# A nanobody interface on a CobB/CobQ-like glutamine amidotransferase domain

The target is a CobB/CobQ-like glutamine amidotransferase domain-containing protein from Coriobacteriaceae.

Target sequence: MMARPVIESLFPEFCNQGGDNGNMMYLRASLPEAEVIETGFTDEPAFATRDVDFIYLGYMTEEEQELVAAKLMPLRDRLIELVNAGCTMLFTGNAAELLGEGITIADGHVVPGLRLFDFTCTQDLSDRIVEVFLGRFEGEQDASARVPAEESAAAQGALEIVGYKIQFTRARTGGGTAAFAGAQPFCTAEVGFGLNRESRLEGFRYKNLFATWLCGPLLPLNPLFTEYLMARMGCRSEAAFRSEALAAYAKRLEEFRTPGITMPI

Starting nanobody, numbered sequentially along the chain: QVQLQESGGGLVQPGGSLRLSCAASGSISSLDFMGWYRQAPGKQREPVAISFSEPMIVYAEPVKGRFTISRDNAQNKVYLQMNSLKPEDTAVYYCWLLILRIFRESWGQGTQVTVSS

Co-folded model of the target and the binder:
């Protein structure tokens, strides 16, 4: 029997663009017994000194990215320690960009990243990616999972991930050093783009750390991925509103597979 | 572009009730996200109630059991029934719509709710 999960929501007053508050609201509804710590931007994050089972950081403004990067930089080694110990983490939207080497701003200078993953970002505010996204998430056989992989539905097959991408940057892998060598993509795009307009590889994963530009917000759109994520925390709970969420998910899948789907300007 | 228009705000005594209404200028799918946010003086805007689809509704902890969101997709409206109002519910309340297919947020102009004796 797993103890009550401890979930930390980082800077929810900042990092909630594009409806990303919905990720934590849905997760909280799915895990009503969880201890939820809401860490404000002026607070010291709880994970700095205690173990937590899940850390969330959501989509923010570009000005907020620089502030949040500076706030998290002194905690880089602690984050690495927690990931290696099996803590589950989700970074959505442009929060994912903070985990790379840096973001080159339109005027040419660089906002330093945490260097957890080996990628760089180049900002282009004049050419924003705004699109629907359908991708394939493949579960993996990972000894760090708190629920044995052979018992997970995702361990054998792919989950289809529906989402939306609003991305001001183009990300490219390689050329640097990062804490998590051997990181894998989060998913592979079937509709839409991944890291940039030339790539179908979206986001990054290492152990139970997930980073993705997807929003929408991600979790309510994807009840099966939400359950996979909860299993990584050691929770065998069903996603909130499971039957209704699956029905909505199925309808969205059908829509996203429609030939000729485009985003209106 | 979908436009949102709130109504129903006002001054109410603690323990009272108000019903906010939001009319959308265009069609709303049962799969679009709709909801209410609020912004108290000196605070950031925060979610109050979100409908992720017609039956999938989540509430912020301070309002659970007191507030009820509902949707009328045929009329392109969303409502917020607010009961047992407290002074800390005083805020500007904003209707919110996320049209998922095109990922476009729309916000209303806001309606003031003031709870005081």

The structures and the changes in binding described here are all computed predictions; none was measured.

## The CDR2 tip

The first variant, S53T + P55G, makes two substitutions at the tip of the binder's CDR2. Computed binding goes up, and the variant becomes the parent sequence. The contacts do not explain why. Residue 53 touches the target's A248 and R252 only lightly, as serine and as threonine alike. At 55, the proline's firm contact with the target's E244 gives way to a light touch by glycine on F241 and E244. The binder's F52 also loses a backbone hydrogen bond to the target's R252. The gain belongs to the pair, since neither substitution is modelled alone.

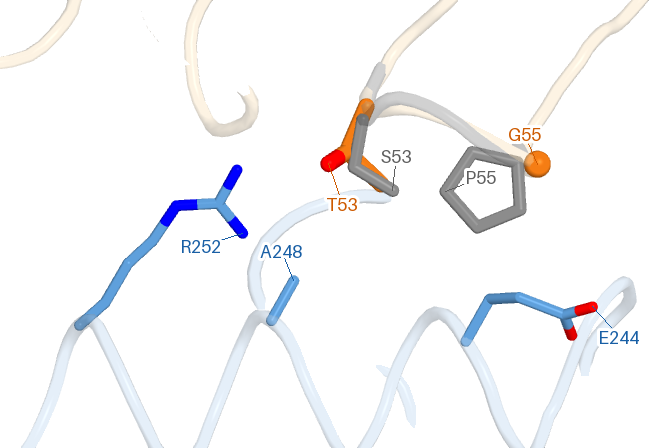
S53T + P55G, with the old side chains in gray, the new ones in orange and the target's E244, A248 and R252 in blue. These views use one predicted model apiece and draw its polar contacts as dashes; the discussion ignores those that don't recur across predictions.

The next variant joins E54D, also at the CDR2 tip, to R104Y in CDR3. It is predicted to destabilize the complex strongly, so the parent sequence stays as it was. Aspartate touches the target's E244 as lightly as glutamate did. R104 grazes the target's P264 and I265, whereas Y104 has no steady contact. Elsewhere, the binder's E61 loses its salt bridge with the target's R28. That lost charge pairing may contribute, but such modest changes do not account for so large a drop.

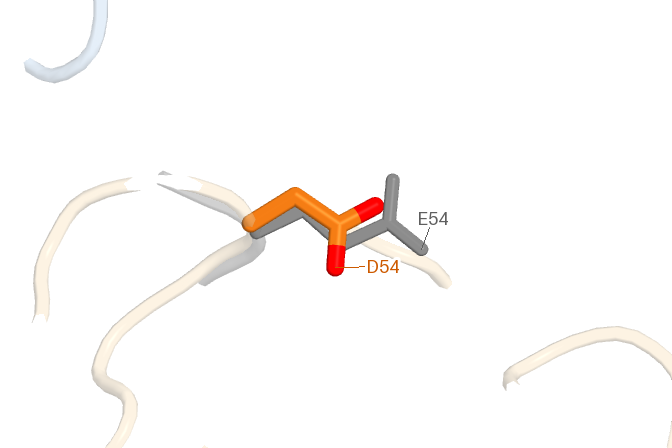
The E54D substitution, with no target residue close enough to be drawn.

## CDR2 along the M25 helix

V58I + R101T pairs a CDR2 substitution with one in CDR3. Computed binding goes down, and the parent sequence is kept. V58 sits against M25 on a target helix. The longer isoleucine reaches further, to Y26, A29 and F241 as well, while the binder's F52 gives up Y26 for M25 and E61 again loses its salt bridge with R28. At 101, the light contacts of arginine with several target residues, E255 among them, shrink to a few with threonine. Perhaps the extra bulk at 58 disturbs its neighbours, but R101T could equally be responsible.

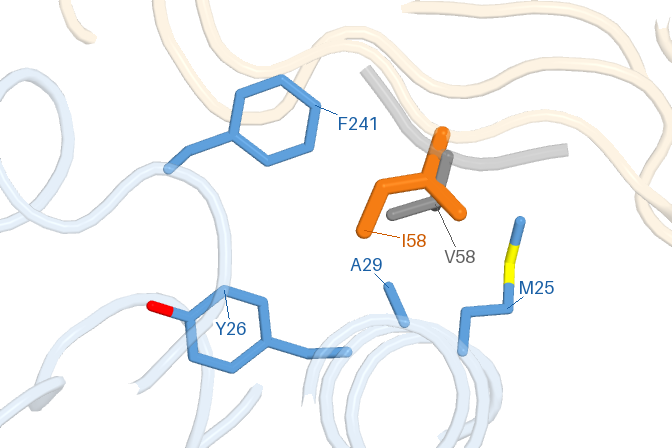
The V58I substitution, with the target's M25, Y26, A29 and F241.

G55V + I57L returns to CDR2. This variant is predicted to stabilize the complex, and both substitutions pass into the parent sequence. V55 regains the firm contact with the target's E244 that G55 lacked, while L57 touches F241 as lightly as I57 did. Valine offers a side chain where glycine has none, which probably helps, although I57L is not separated from it.

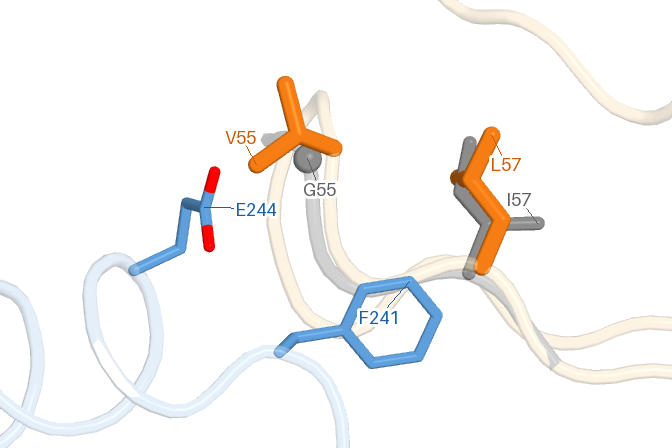
G55V + I57L, with the target's F241 and E244.

F52L + L57I changes a central CDR2 aromatic and puts isoleucine back at 57. Computed binding falls sharply, and the parent sequence is unchanged. F52 lies against the target's G22, Y26 and P220; L52 keeps only P220. The binder's F33 and W96 also lose contacts, with L221 and G19 respectively, though L100 gains one with R252. Residue 57 merely grazes F241 in either form. The likeliest reason is that leucine is smaller than phenylalanine and lacks its aromatic ring, but the two substitutions are not tested apart.

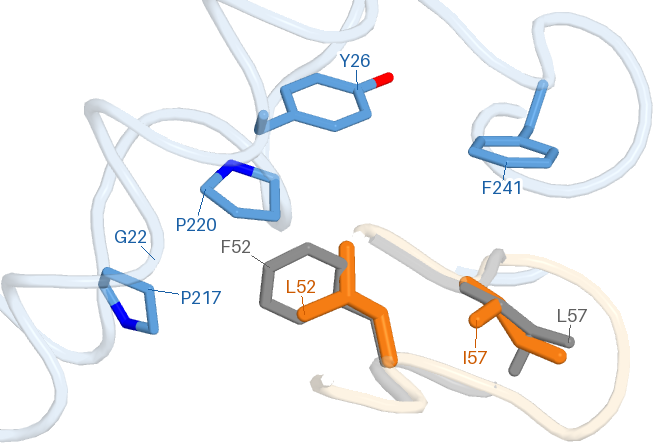
F52L + L57I, with the target's G22, Y26, P217, P220 and F241.

## The CDR3 contact with Y164

F103N is a single substitution in CDR3, so its effect can be assigned. Computed binding goes down, and F103 remains. The phenylalanine lies among the target's G18, Y164, I166, C215 and G216. Asparagine keeps Y164 and I166, adds V130, and its side chain forms a hydrogen bond to the backbone of K165, but contact with G18, C215 and G216 is gone. The binder's F33 and L98 each pick up G216. A smaller, polar side chain probably fills this largely apolar site less well, and the new hydrogen bond does not make up for it.

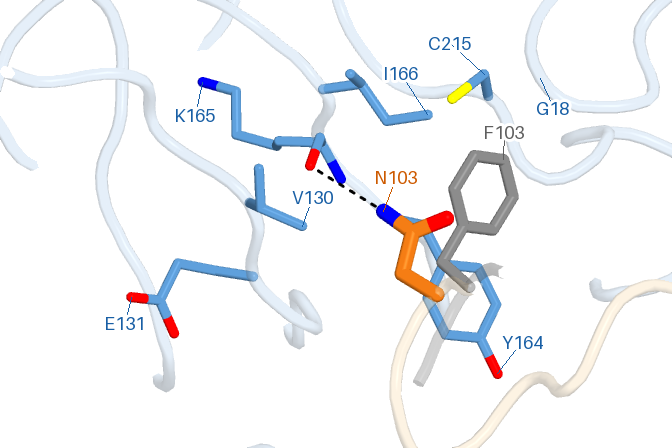
The F103N substitution, with the target's G18, V130, E131, Y164, K165, I166 and C215.

Y59F + R104E touches two peripheral positions, one in CDR2 and one in CDR3. Computed binding stays level, so neither substitution is adopted. Residue 59 brushes the target's M25 with or without the tyrosine hydroxyl, and residue 104 has no steady target contact in either form, despite the reversal of charge. F33 and W96 lose their contacts with L221 and G19, without visible cost. Positions that touch the target so little probably have little influence.

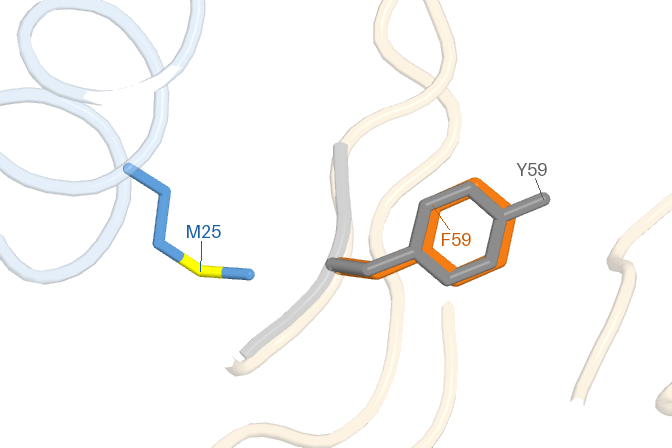
The Y59F substitution, with the target's M25.

L57F + L100F places a phenylalanine in each of CDR2 and CDR3. The prediction barely moves, and the parent sequence stands. F57 still only grazes F241. F100 keeps the backbone hydrogen bond to the target's Y164 but exchanges side-chain contact with Y164 for R252, E255 and F256. Elsewhere, F52 gains a backbone hydrogen bond to R252 and R101 a salt bridge with E255, while W96 loses G19. The gains and losses may simply offset one another.

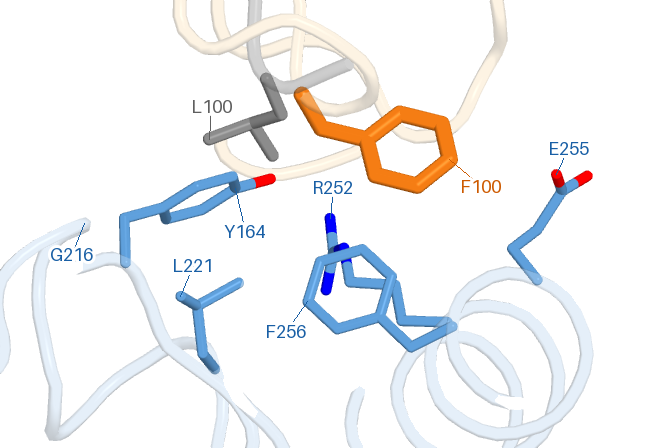
The L100F substitution, with the target's Y164, G216, L221, R252, E255 and F256.

V58L + L100I revisits the M25 helix along with CDR3. The complex is predicted to be destabilized, and the variant is set aside. L58 adds Y26 and F241 to V58's contact with M25. I100 matches L100, keeping both the backbone hydrogen bond and the side-chain contact with Y164. F52, however, loses G22 and Y26 while gaining P217, and M56 loses E244. As with V58I, a larger side chain at 58 may displace its neighbours, again with a second substitution present.

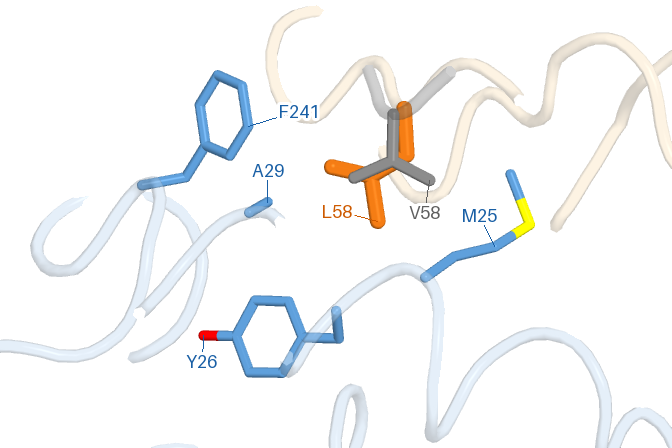
The V58L substitution, with the target's M25, Y26, A29 and F241.

L98F + L100R alters two CDR3 leucines. Computed binding drops steeply, and both leucines stay. F98 makes firmer contact with the target's G18 and G216 than L98, which only grazes them. R100 loses the backbone hydrogen bond to Y164 and is left with a light touch on that residue. A charged side chain is probably a poor replacement for an apolar one against Y164, although the share due to L98F is unknown.

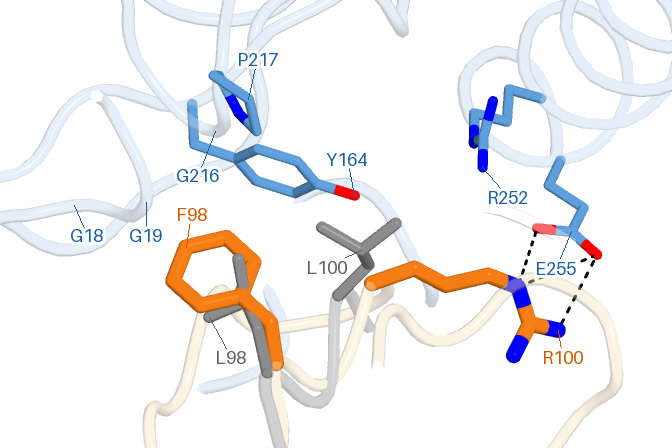
L98F + L100R, with the target's G18, G19, Y164, G216, P217, R252 and E255.

## CDR1 and its neighbours

L31R + V55T combines a CDR1 substitution with one at the CDR2 tip. The predicted loss is large, and the parent sequence is retained. L31 lies on the target's A248, K251 and R252 and forms a backbone hydrogen bond to R252. R31 gives these up for a salt bridge with E255, and sits close to the like charge of R252. T55 touches E244 only lightly, where V55 makes firm contact. Charge repulsion is a plausible reason, but the weaker contact at 55 may add to it.

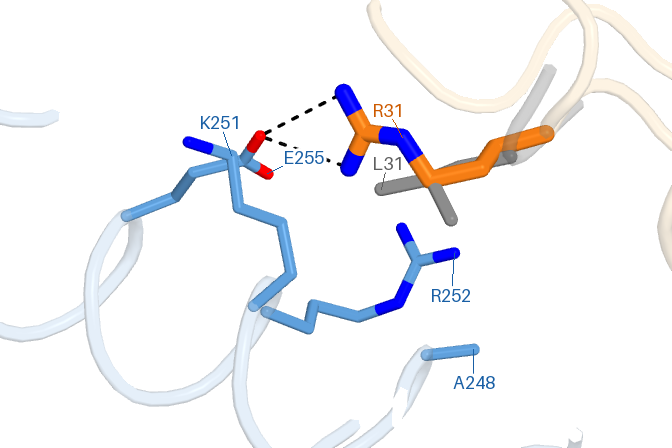
The L31R substitution, with the target's A248, K251, R252 and E255.

F33W + L100V enlarges a CDR1 aromatic and trims a CDR3 leucine. Computed binding goes down sharply, and neither substitution is kept. The contacts do not explain this. W33 keeps F33's P217 and L221 and adds G216 and P220, while V100 retains both interactions with Y164 and adds R252. The only listed loss is F52's contact with Y26.

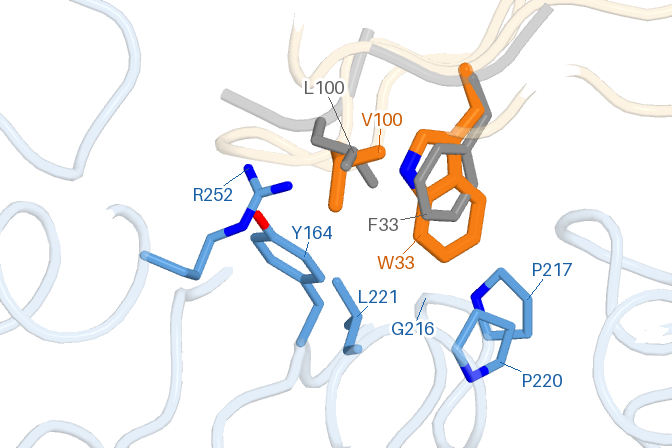
F33W + L100V, with the target's Y164, G216, P217, P220, L221 and R252.

F33P, a single substitution, replaces the same CDR1 aromatic with proline. It is predicted to stabilize the complex, and P33 enters the parent sequence. P33 merely grazes G216, giving up P217 and L221. Around it, F52 moves from Y26 to P217, M56 gains P220, and the side chain of E105 forms a hydrogen bond to the backbone of G18. The smaller residue may let neighbouring side chains settle better on the target.

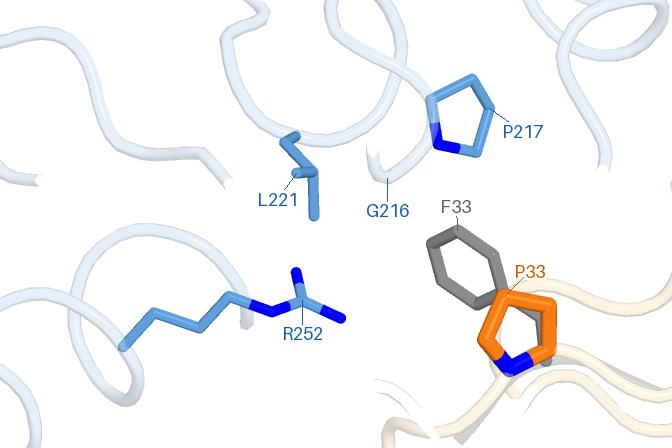
The F33P substitution, with the target's G216, P217, L221 and R252.

## Position 59 in CDR2

Y59H, also a single substitution, exchanges tyrosine for histidine. Computed binding is essentially unchanged, so Y59 stays. Histidine brushes M25 just as tyrosine does, and F52 regains contact with Y26. So slight a contact probably leaves the choice of side chain here nearly free.

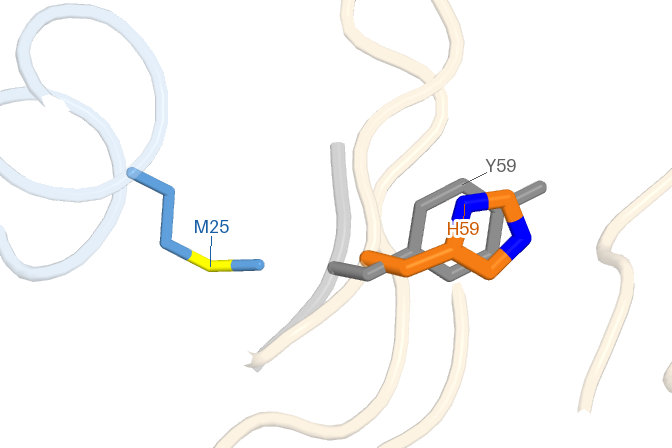
The Y59H substitution, with the target's M25.

## The final sequence and what this target wants

The best sequence overall is the F33P variant, which also carries S53T, G55V (a proline at the start) and I57L. Its computed binding is far better than that of the starting nanobody.

Final sequence: QVQLQESGGGLVQPGGSLRLSCAASGSISSLDPMGWYRQAPGKQREPVAISFTEVMLVYAEPVKGRFTISRDNAQNKVYLQMNSLKPEDTAVYYCWLLILRIFRESWGQGTQVTVSS

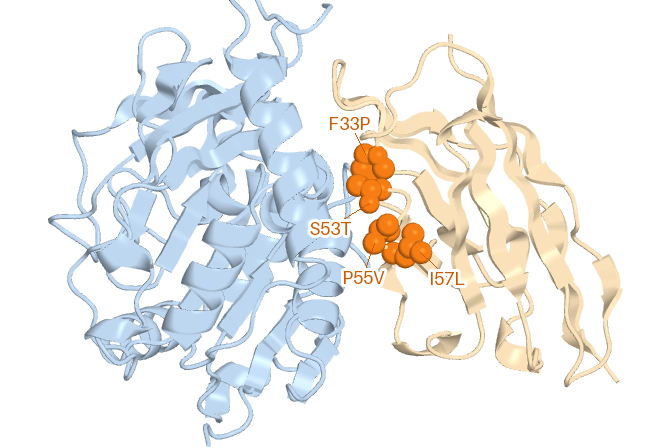
The whole final complex, with the target in pale blue, the binder in pale orange and the side chains that differ from the start as orange spheres.

The predictions favor an apolar core from CDR2 and CDR3, edged by a few polar contacts. F103 should stay aromatic, since asparagine alone costs binding. F52 appears to need its ring against G22, P217 and P220, though leucine was tried only alongside L57I. At 58, valine suits M25; isoleucine and leucine both accompany losses, each with a second substitution.

At 55, valine gives firm contact with E244, and T53 forms a hydrogen bond to the same residue in the final model. At 100, an apolar side chain fits beside Y164: phenylalanine is tolerated, while arginine accompanies a large loss. An apolar residue also looks best at 31, because K251 and R252 make added positive charge risky. E61 and E105 supply the polar edge, through a salt bridge with R28 and a hydrogen bond to the backbone of G18.

Position 33 favors compact proline over phenylalanine, and tryptophan fares badly in company with L100V. More contact is therefore not a reliable guide to better predicted binding. Position 59 accepts histidine, and apparently phenylalanine, so effort is better spent on the core.